A tryptophan on a loop, next to a run of acidic residues, is the landmark of this site on a MutT/NUDIX family protein from Planococcaceae. Nearby strands add a patch of aromatic side chains. Every structure and outcome described here comes from computation, and no affinity has been measured.

Target sequence: MEMSNWKGAAGVCINEKNEVLLVLQGVPGEEKKWTVPAGGIEGAETVEQCCTREFFEETGLSVRVIEKLSTRAGEYEDSKVSFEVVYFKVEVTGGEIVLHREDEWIADVAWKPIAEIRELEMTYPDDAELIESLAVQ

Starting binder sequence: QSEEERKAFISNLFMKDEYRYLLRRIPKDAPDYEEKKERLIEIFRKYAKEGDVEKAVKEALELIAQ

The two are predicted to dock like this:
């Protein structure tokens, strides 16, 4: 399998209490850390469709995309593979939190206060600044 | 240097997707399901530290083909 470009999406969902929806995730049997729901594009879907699909698959919540927030991008050392992850602001349209325990990669789904985000062990610590910028006053 | 650290973090995202996809391809009612699941976990654990999604997927596909 040759993968020259990896594209994905992440959904940042903040409720009226200034809580962000996070998943506790990581390789089974190892320490897990918090992150926004995210994953890679499958098939012919758009990056927005990827975001809503991954959000639902990981949390059980249906969401809609509100706006693009930012993009993380980079290249592997060899320049054989590049990656791009688009971050979207999303809002809940339905569903309820469902934890799929069988894969053992995702161990929890929870609303976390943004005020406490810097105290969480995050898979991608740089996400904290973006999440904090979205807090409603 | 910083790019390599970001590569490892981002490839962990794609590791998750590929792991979950490949796990679903192992028949749950097969007598060797638990054994193959444990081997799949070991493959992904091995390559997660290096962030080498491509090697993890290649090795996992060989496992599933058995």
């Amino acid at each position: 399998m040759e993968m020259s470009n990896w594209k994905g999406a992440a959904g940042v969902c903040i409720n009226e209490k200034n809580e962000v929806l996070l998943v506790l995730q990581g390789v089974p049997g190892e320490e897990k850390k918090w992150t926004v729901p995210a994953g890679g594009i499958e098939g012919a879907e758009t990056v927005e469709q990827c975001c809503t699909r991954e959000f639902f698959e990981e949390t059980g919540l249906s969401v809609r995309v509100i706006e693009k927030l930012s993009t993380r991008a980079g290249e592997y050392e060899d320049s054989k593979v590049s990656f791009e992850v688009v971050y979207f602001k999303v809002e809940v349209t339905g569903g309820e939190i469902v934890l799929h325990r069988e894969d053992e990669w995702i161990a929890d789904v929870a609303w976390k206060p943004i005020a406490e985000i810097r105290e969480l062990e995050m898979t991608y610590p740089d996400d904290a600044e973006l999440i904090e910028s979205l807090a409603v006053q | 240097q910083s790019e390599e650290e970001r590569k490892a973090f981002i490839s962990n995202l794609f590791m998750k997707d590929e792991y979950r996809y490949l796990l679903r391809r192992i028949p749950k009612d097969a007598p060797d399901y638990e054994e193959k699941k444990e081997r799949l976990i070991e493959i992904f654990r091995k390559y997660a530290k290096e962030g080498d999604v491509e090697k993890a997927v290649k090795e996992a596909l060989e496992l599933i083909a058995q």

The binder has 66 residues in three helices. Helix 1 lies across the target's strands and reaches that tryptophan, W105, while helix 2 meets the target loops around P28 and E104. Each design makes one or more swaps in the reference, meaning the best binder so far.

## Design 1: E54G

Predicted binding strength for the E54G variant is level with the reference. The binder's E54, in helix 3, only grazes target W6, and glycine makes no lasting contact. The glutamate apparently contributes little to the interface, and the swap is not kept.

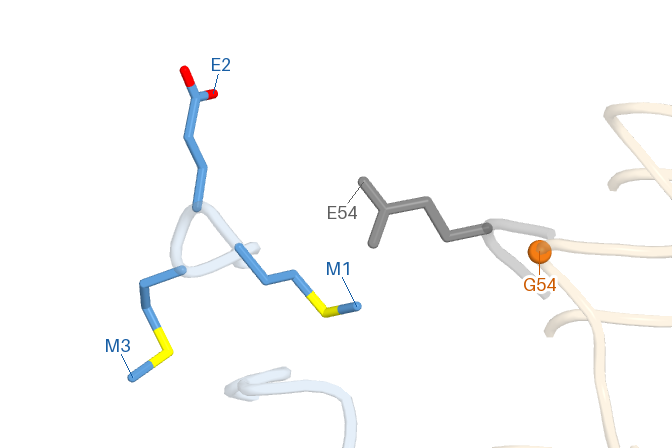
E54G near target M1, E2 and M3, with the old side chain in gray, the new one in orange and target residues in blue. The close-ups each come from a single predicted structure, whose polar contacts are dashed; the text counts only contacts that most of the models share.

## Design 2: R6A/D17G

The R6A/D17G variant is predicted to bind about as tightly as the reference. In helix 1, R6 only brushes target F83, whereas alanine rests against it and makes a backbone hydrogen bond to target Y76. Glycine at 17 gives up contact with target G39 and a hydrogen bond to the backbone of target G40, but also removes a negative charge near target E54. These gains and losses may cancel. Neither swap is carried forward.

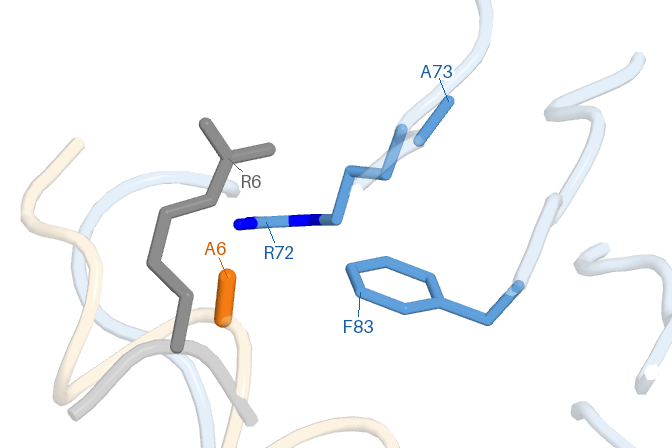
R6A with target R72, A73 and F83.

## Design 3: F9Y/M15H

For F9Y/M15H, the computed effect on binding is unfavorable. In helix 1, tyrosine at 9 retains the phenylalanine's contacts with target Y124, reaches target R72 and hydrogen-bonds to target Y87. Histidine at 15 touches target W105, as methionine does. Nearby, binder N12 gains hydrogen bonds while binder L13 loses one. The contacts offer no clear explanation, and this pair alone cannot tell us which swap is responsible. Both are dropped.

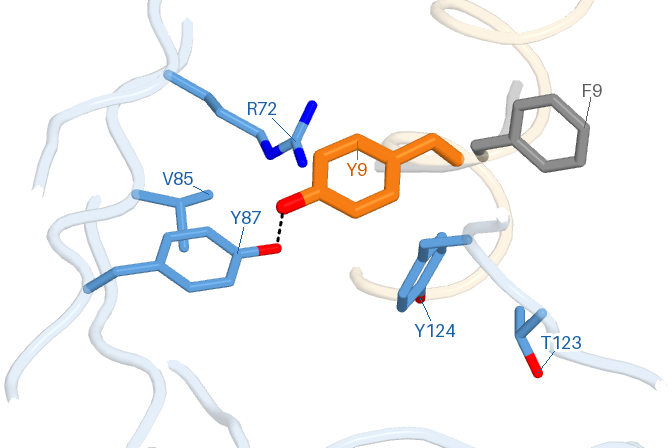
F9Y among target R72, V85, Y87, T123 and Y124.

## Design 4: R6K/I41Q

R6K/I41Q seems to help predicted binding. In helix 1, lysine at 6 settles against target Y76, where arginine only skims target F83. In helix 2, glutamine at 41 preserves the isoleucine's contact with target P28 and adds a hydrogen bond to target E104, although binder R45 loses its salt bridge to target E30.

Glutamine plausibly suits a spot between a proline and a carboxylate, offering methylene groups to one and an amide to the other. The credit cannot be divided here, and both swaps enter the new reference.

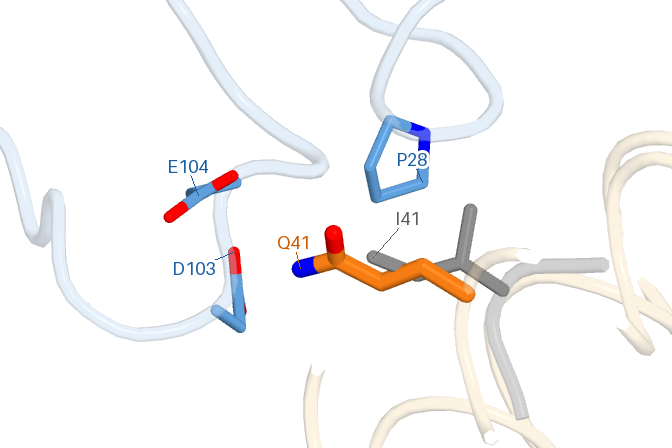
I41Q with target P28, D103 and E104.

## Design 5: M15E

Modelled binding strength for M15E is about that of the reference. Glutamate lies against target W105, just as methionine does at this helix 1 position. Binder R20 and R24 gain salt bridges to target E57 and E42, respectively, with no net benefit: additional contacts need not make a better design. M15 stays.

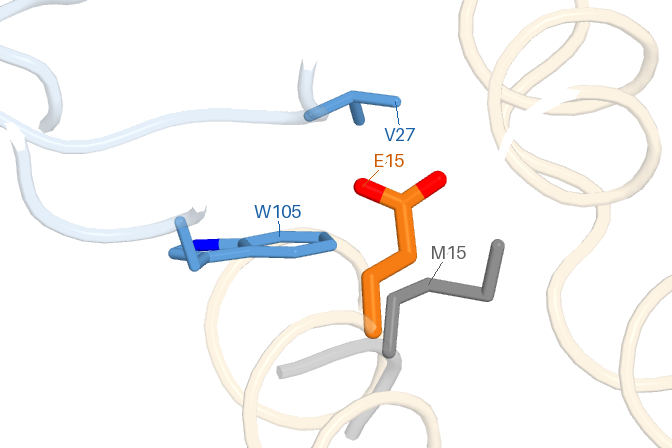
M15E beside target V27 and W105.

## Design 6: Y19N

The Y19N variant is expected to bind less tightly than the reference. From helix 1, Y19 touches target P28, D103 and W105 and hydrogen-bonds to the backbone of that aspartate. Asparagine reaches only target W105, though it forms a hydrogen bond there. The likely cost is the loss of a ring large enough to span two target loops. Binder L23 and K37 also lose contacts with the acidic loop, and Y19 is retained.

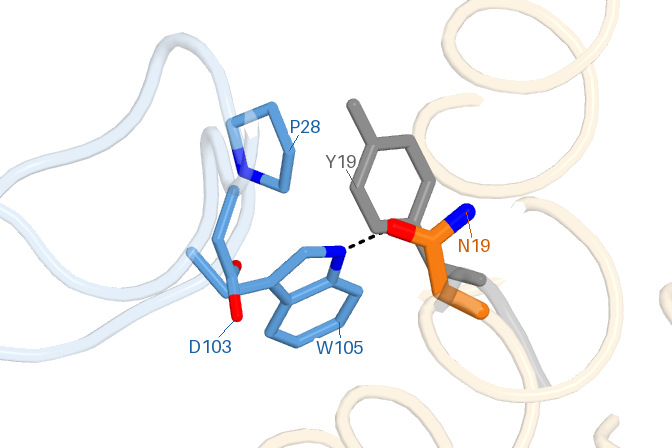
Y19N with target P28, D103 and W105.

## Design 7: F14R

The predicted effect of F14R on binding is favorable. F14, in helix 1, leans on target W6. Arginine maintains that contact and adds a hydrogen bond to target Y76. Its flat, positively charged guanidinium group can lie against an aromatic ring while donating hydrogen bonds, which may explain its advantage over phenylalanine. This design becomes the reference.

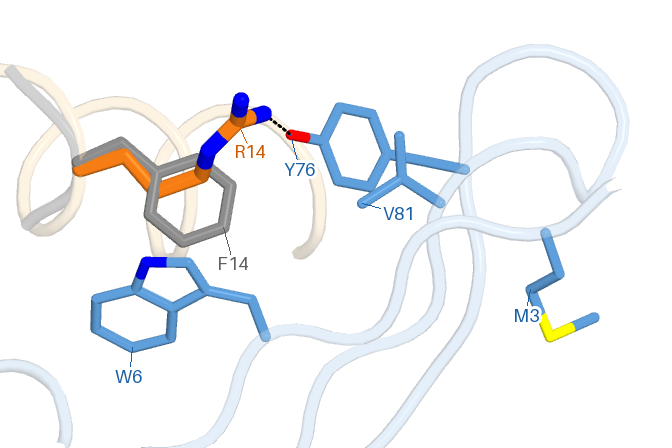
F14R with target M3, W6, Y76 and V81.

## Design 8: Q41L

Q41L seems to hurt modelled binding. Leucine still meets target P28 from helix 2, but cannot make the glutamine's hydrogen bond to target E104. The original isoleucine also lacks that bond, so both comparisons are consistent with a preference for a polar tip here. Q41 remains.

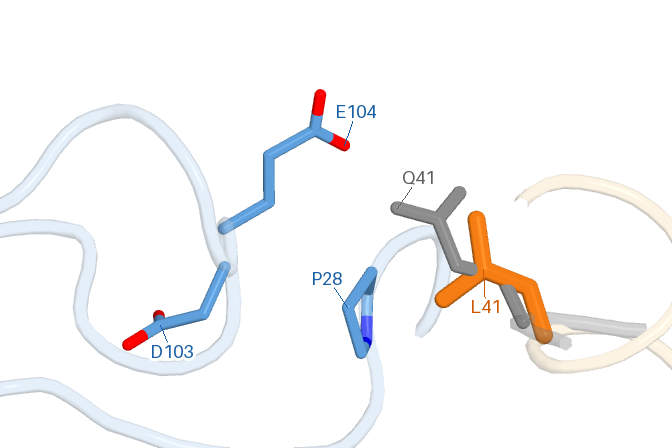
Q41L beside target P28, D103 and E104.

## Design 9: K16I

Predicted binding strength for K16I is far lower than for the reference. K16, in helix 1, lies along target W105, hydrogen-bonds to target Q25 and the backbone of target A38, and forms a salt bridge with target E58. Isoleucine touches target Q25, G26 and W105 but supplies none of those polar bonds. Binder K37 and Q41 also lose their bonds to target E104.

A short, branched hydrocarbon probably leaves these polar groups without the partner that lysine's amino group provides. The swap is discarded.

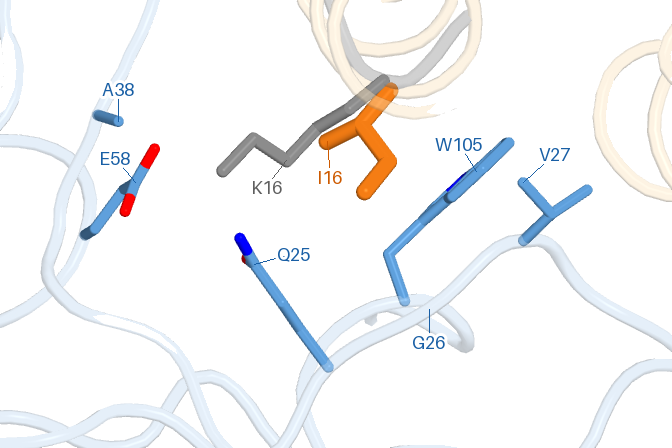
K16I among target Q25, G26, V27, A38, E58 and W105.

## Design 10: N12P

The N12P variant is predicted to bind more tightly than the reference. Asparagine at this helix 1 position contacts target Y124, whereas proline sits against target T123. Binder R20 also gains a salt bridge to target E54.

Proline lacks a backbone amide hydrogen and often disrupts helices, so this is not a general recipe. Its rigid ring may favor a local shape that fits here, though the contacts do not establish that. N12P joins the reference.

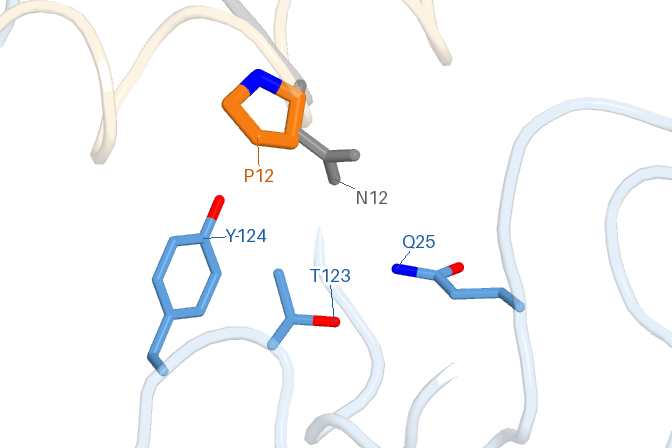
N12P with target Q25, T123 and Y124.

## Design 11: K7W

For K7W, the computed effect on binding is strongly unfavorable. K7, in helix 1, runs alongside target Y76 and pairs its charge with target E77. Tryptophan loses both interactions and meets target V81 instead. Binder I10 and R14 also lose hold of target Y76, and binder E3 loses its hydrogen bond to the backbone of target E77. The bulky ring seems to unsettle this whole cluster, and K7 stays.

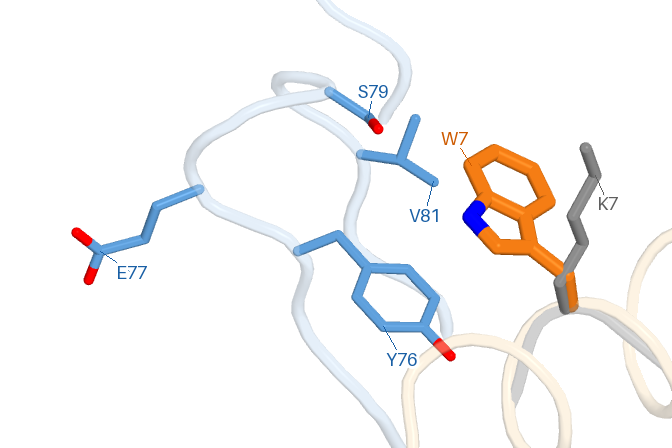
K7W with target Y76, E77, S79 and V81.

## Design 12: M15L

M15L seems not to matter for predicted binding. Leucine takes over the methionine's contact with target W105 from helix 1, with no changes elsewhere. Methionine, glutamate and leucine fare alike, suggesting that a stretch of aliphatic carbon against the ring is enough. The reference is unchanged.

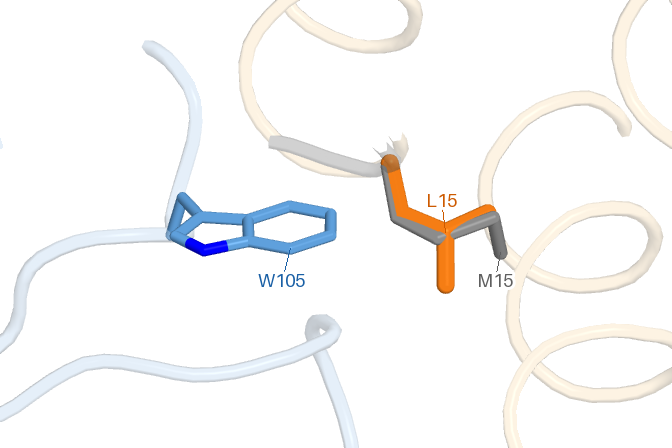
M15L beside target W105.

## Design 13: D17N/L22F

Computed binding strength for D17N/L22F is level with the reference. Both positions are in helix 1. Asparagine at 17 stays against target W6 and removes the like charge near target E54, but the hydrogen bond to the backbone of target G40 is lost. Neither leucine nor phenylalanine at 22 engages the target consistently. The pair is not kept.

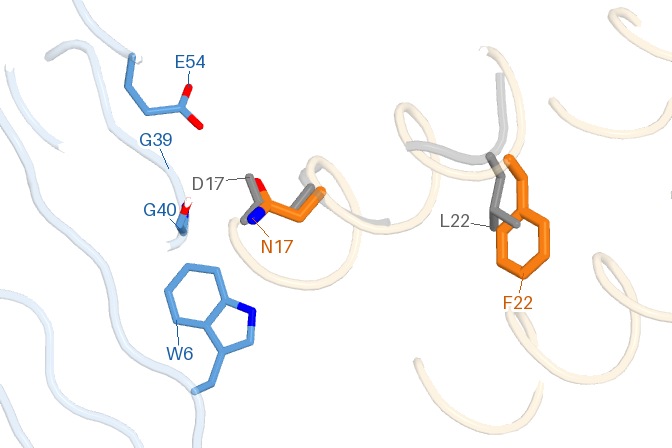
D17N/L22F, with target W6, G39, G40 and E54.

## Design 14: D17N/I26L

The D17N/I26L variant is expected to bind about as tightly as the reference. This time asparagine preserves both the contact with target W6 and the bond to target G40, so losing that bond is unlikely to have masked a benefit in the previous design. Binder position 26, in a loop, has no stable target contact with either side chain. Neither swap is adopted.

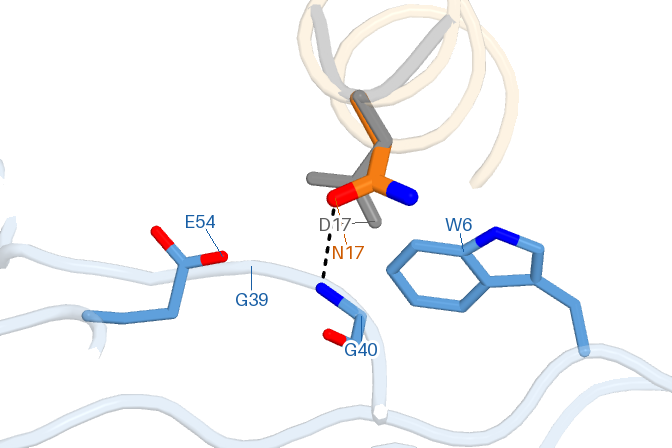
D17N with target W6, G39, G40 and E54.

## Design 15: D17N

On its own, D17N has a neutral predicted effect on binding. Like aspartate, asparagine touches target W6 and hydrogen-bonds to the backbone of target G40. With the charge change now isolated, the apparent repulsion from target E54 seems to cost little, perhaps because binder R20 already pairs with that glutamate. D17 stays.

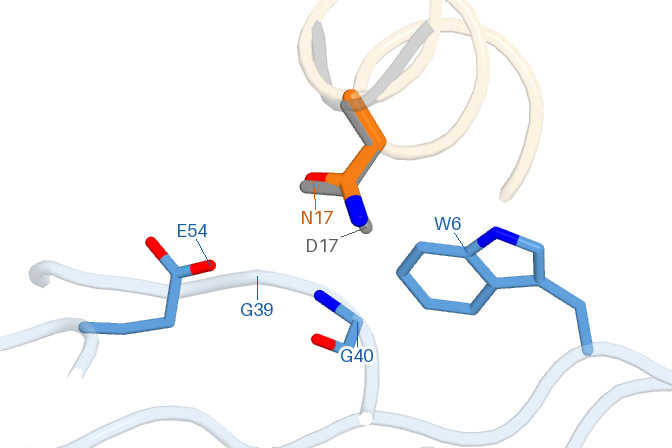
The single swap D17N beside target W6, G39, G40 and E54.

## Design 16: I26L/L61K

I26L/L61K appears to make no difference to modelled binding. Neither the binder's loop position 26 nor its helix 3 position 61 holds a target contact before or after, which is probably why. Both swaps are left behind.

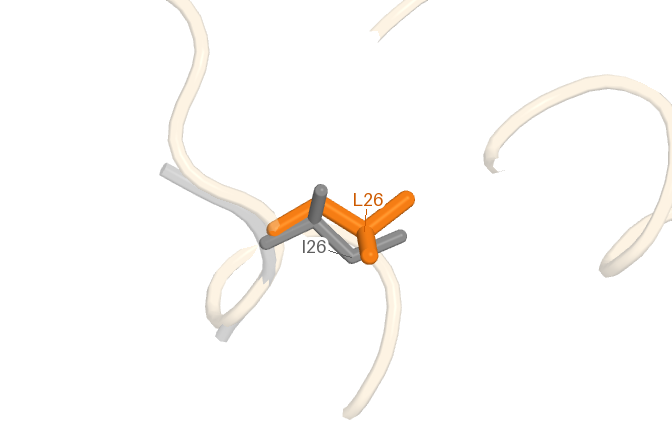
I26L, with no target residue close enough to be drawn.

## Design 17: F9Y

Predicted binding strength for F9Y matches the reference. From helix 1, either ring nestles among target R72, F83, V85 and Y124, and the tyrosine's extra hydrogen bond to target Y87 brings no clear gain. That bond may only repay the cost of taking the hydroxyl out of water. This points to M15H, or the combination, as the trouble in design 3, although the reference has changed since then. F9 is retained.

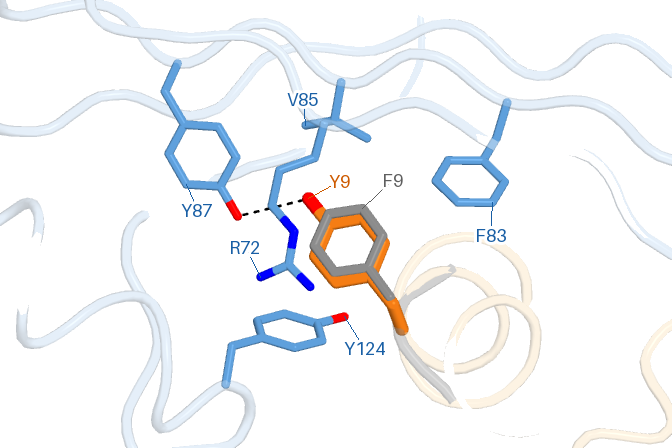
F9Y among target R72, F83, V85, Y87 and Y124.

## Design 18: E50I

The E50I variant is computed to bind about as tightly as the reference. Neither glutamate nor isoleucine at this helix 2 position makes a persistent target contact, so the lost charge presumably matters little to the interface. The swap is not kept.

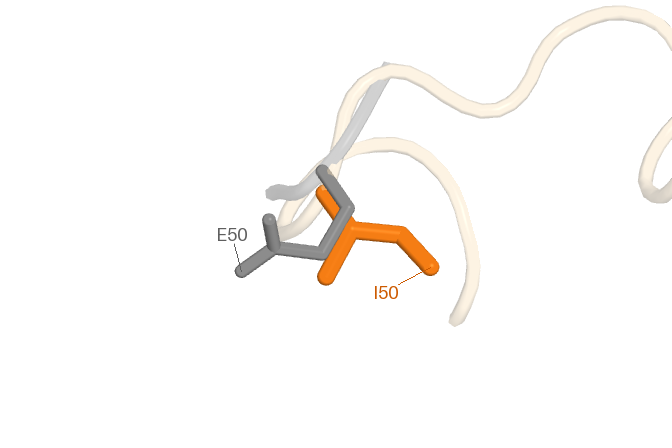
E50I, with no target residue near enough to be shown.

## What the predictions favor

The best binder overall is design 10, which carries R6K/N12P/F14R/I41Q. It is predicted to bind far better than the starting binder, and its interface is modelled with confidence.

Final binder sequence: QSEEEKKAFISPLRMKDEYRYLLRRIPKDAPDYEEKKERLQEIFRKYAKEGDVEKAVKEALELIAQ

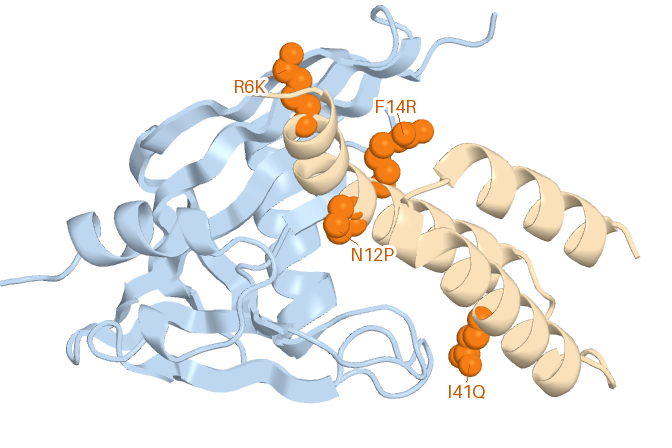
The whole final complex, with the target in pale blue, the binder in pale orange and the side chains of R6K/N12P/F14R/I41Q as orange spheres.

The predictions favor side chains that rest against one of the target's rings while making a polar bond at their tip. In binder helix 1, that means lysine at 16 for target W105, Q25, A38 and E58, lysine at 7 for target Y76 and E77, arginine at 14 for target W6 and Y76, and tyrosine at 19 for target P28, D103 and W105. In helix 2, glutamine at 41 does the same for target P28 and E104.

Around these, binder F9, I10 and L13 cover the nonpolar patch, while binder R20, R24 and K37 pair with target acids, though of these only position 9 is varied. Proline is favored over asparagine at 12, and lysine at 6 is carried along without a test of its own. Binder position 15 accepts methionine, leucine or glutamate, with histidine in doubt.

The predictions give little reason to add a hydroxyl at 9, neutralize the charge at 17 or alter residues away from the interface. They argue against trading the ring at 19 for a short amide or putting a hydrocarbon at 41, and most strongly against replacing the lysine at 7 or 16 with a hydrophobic side chain.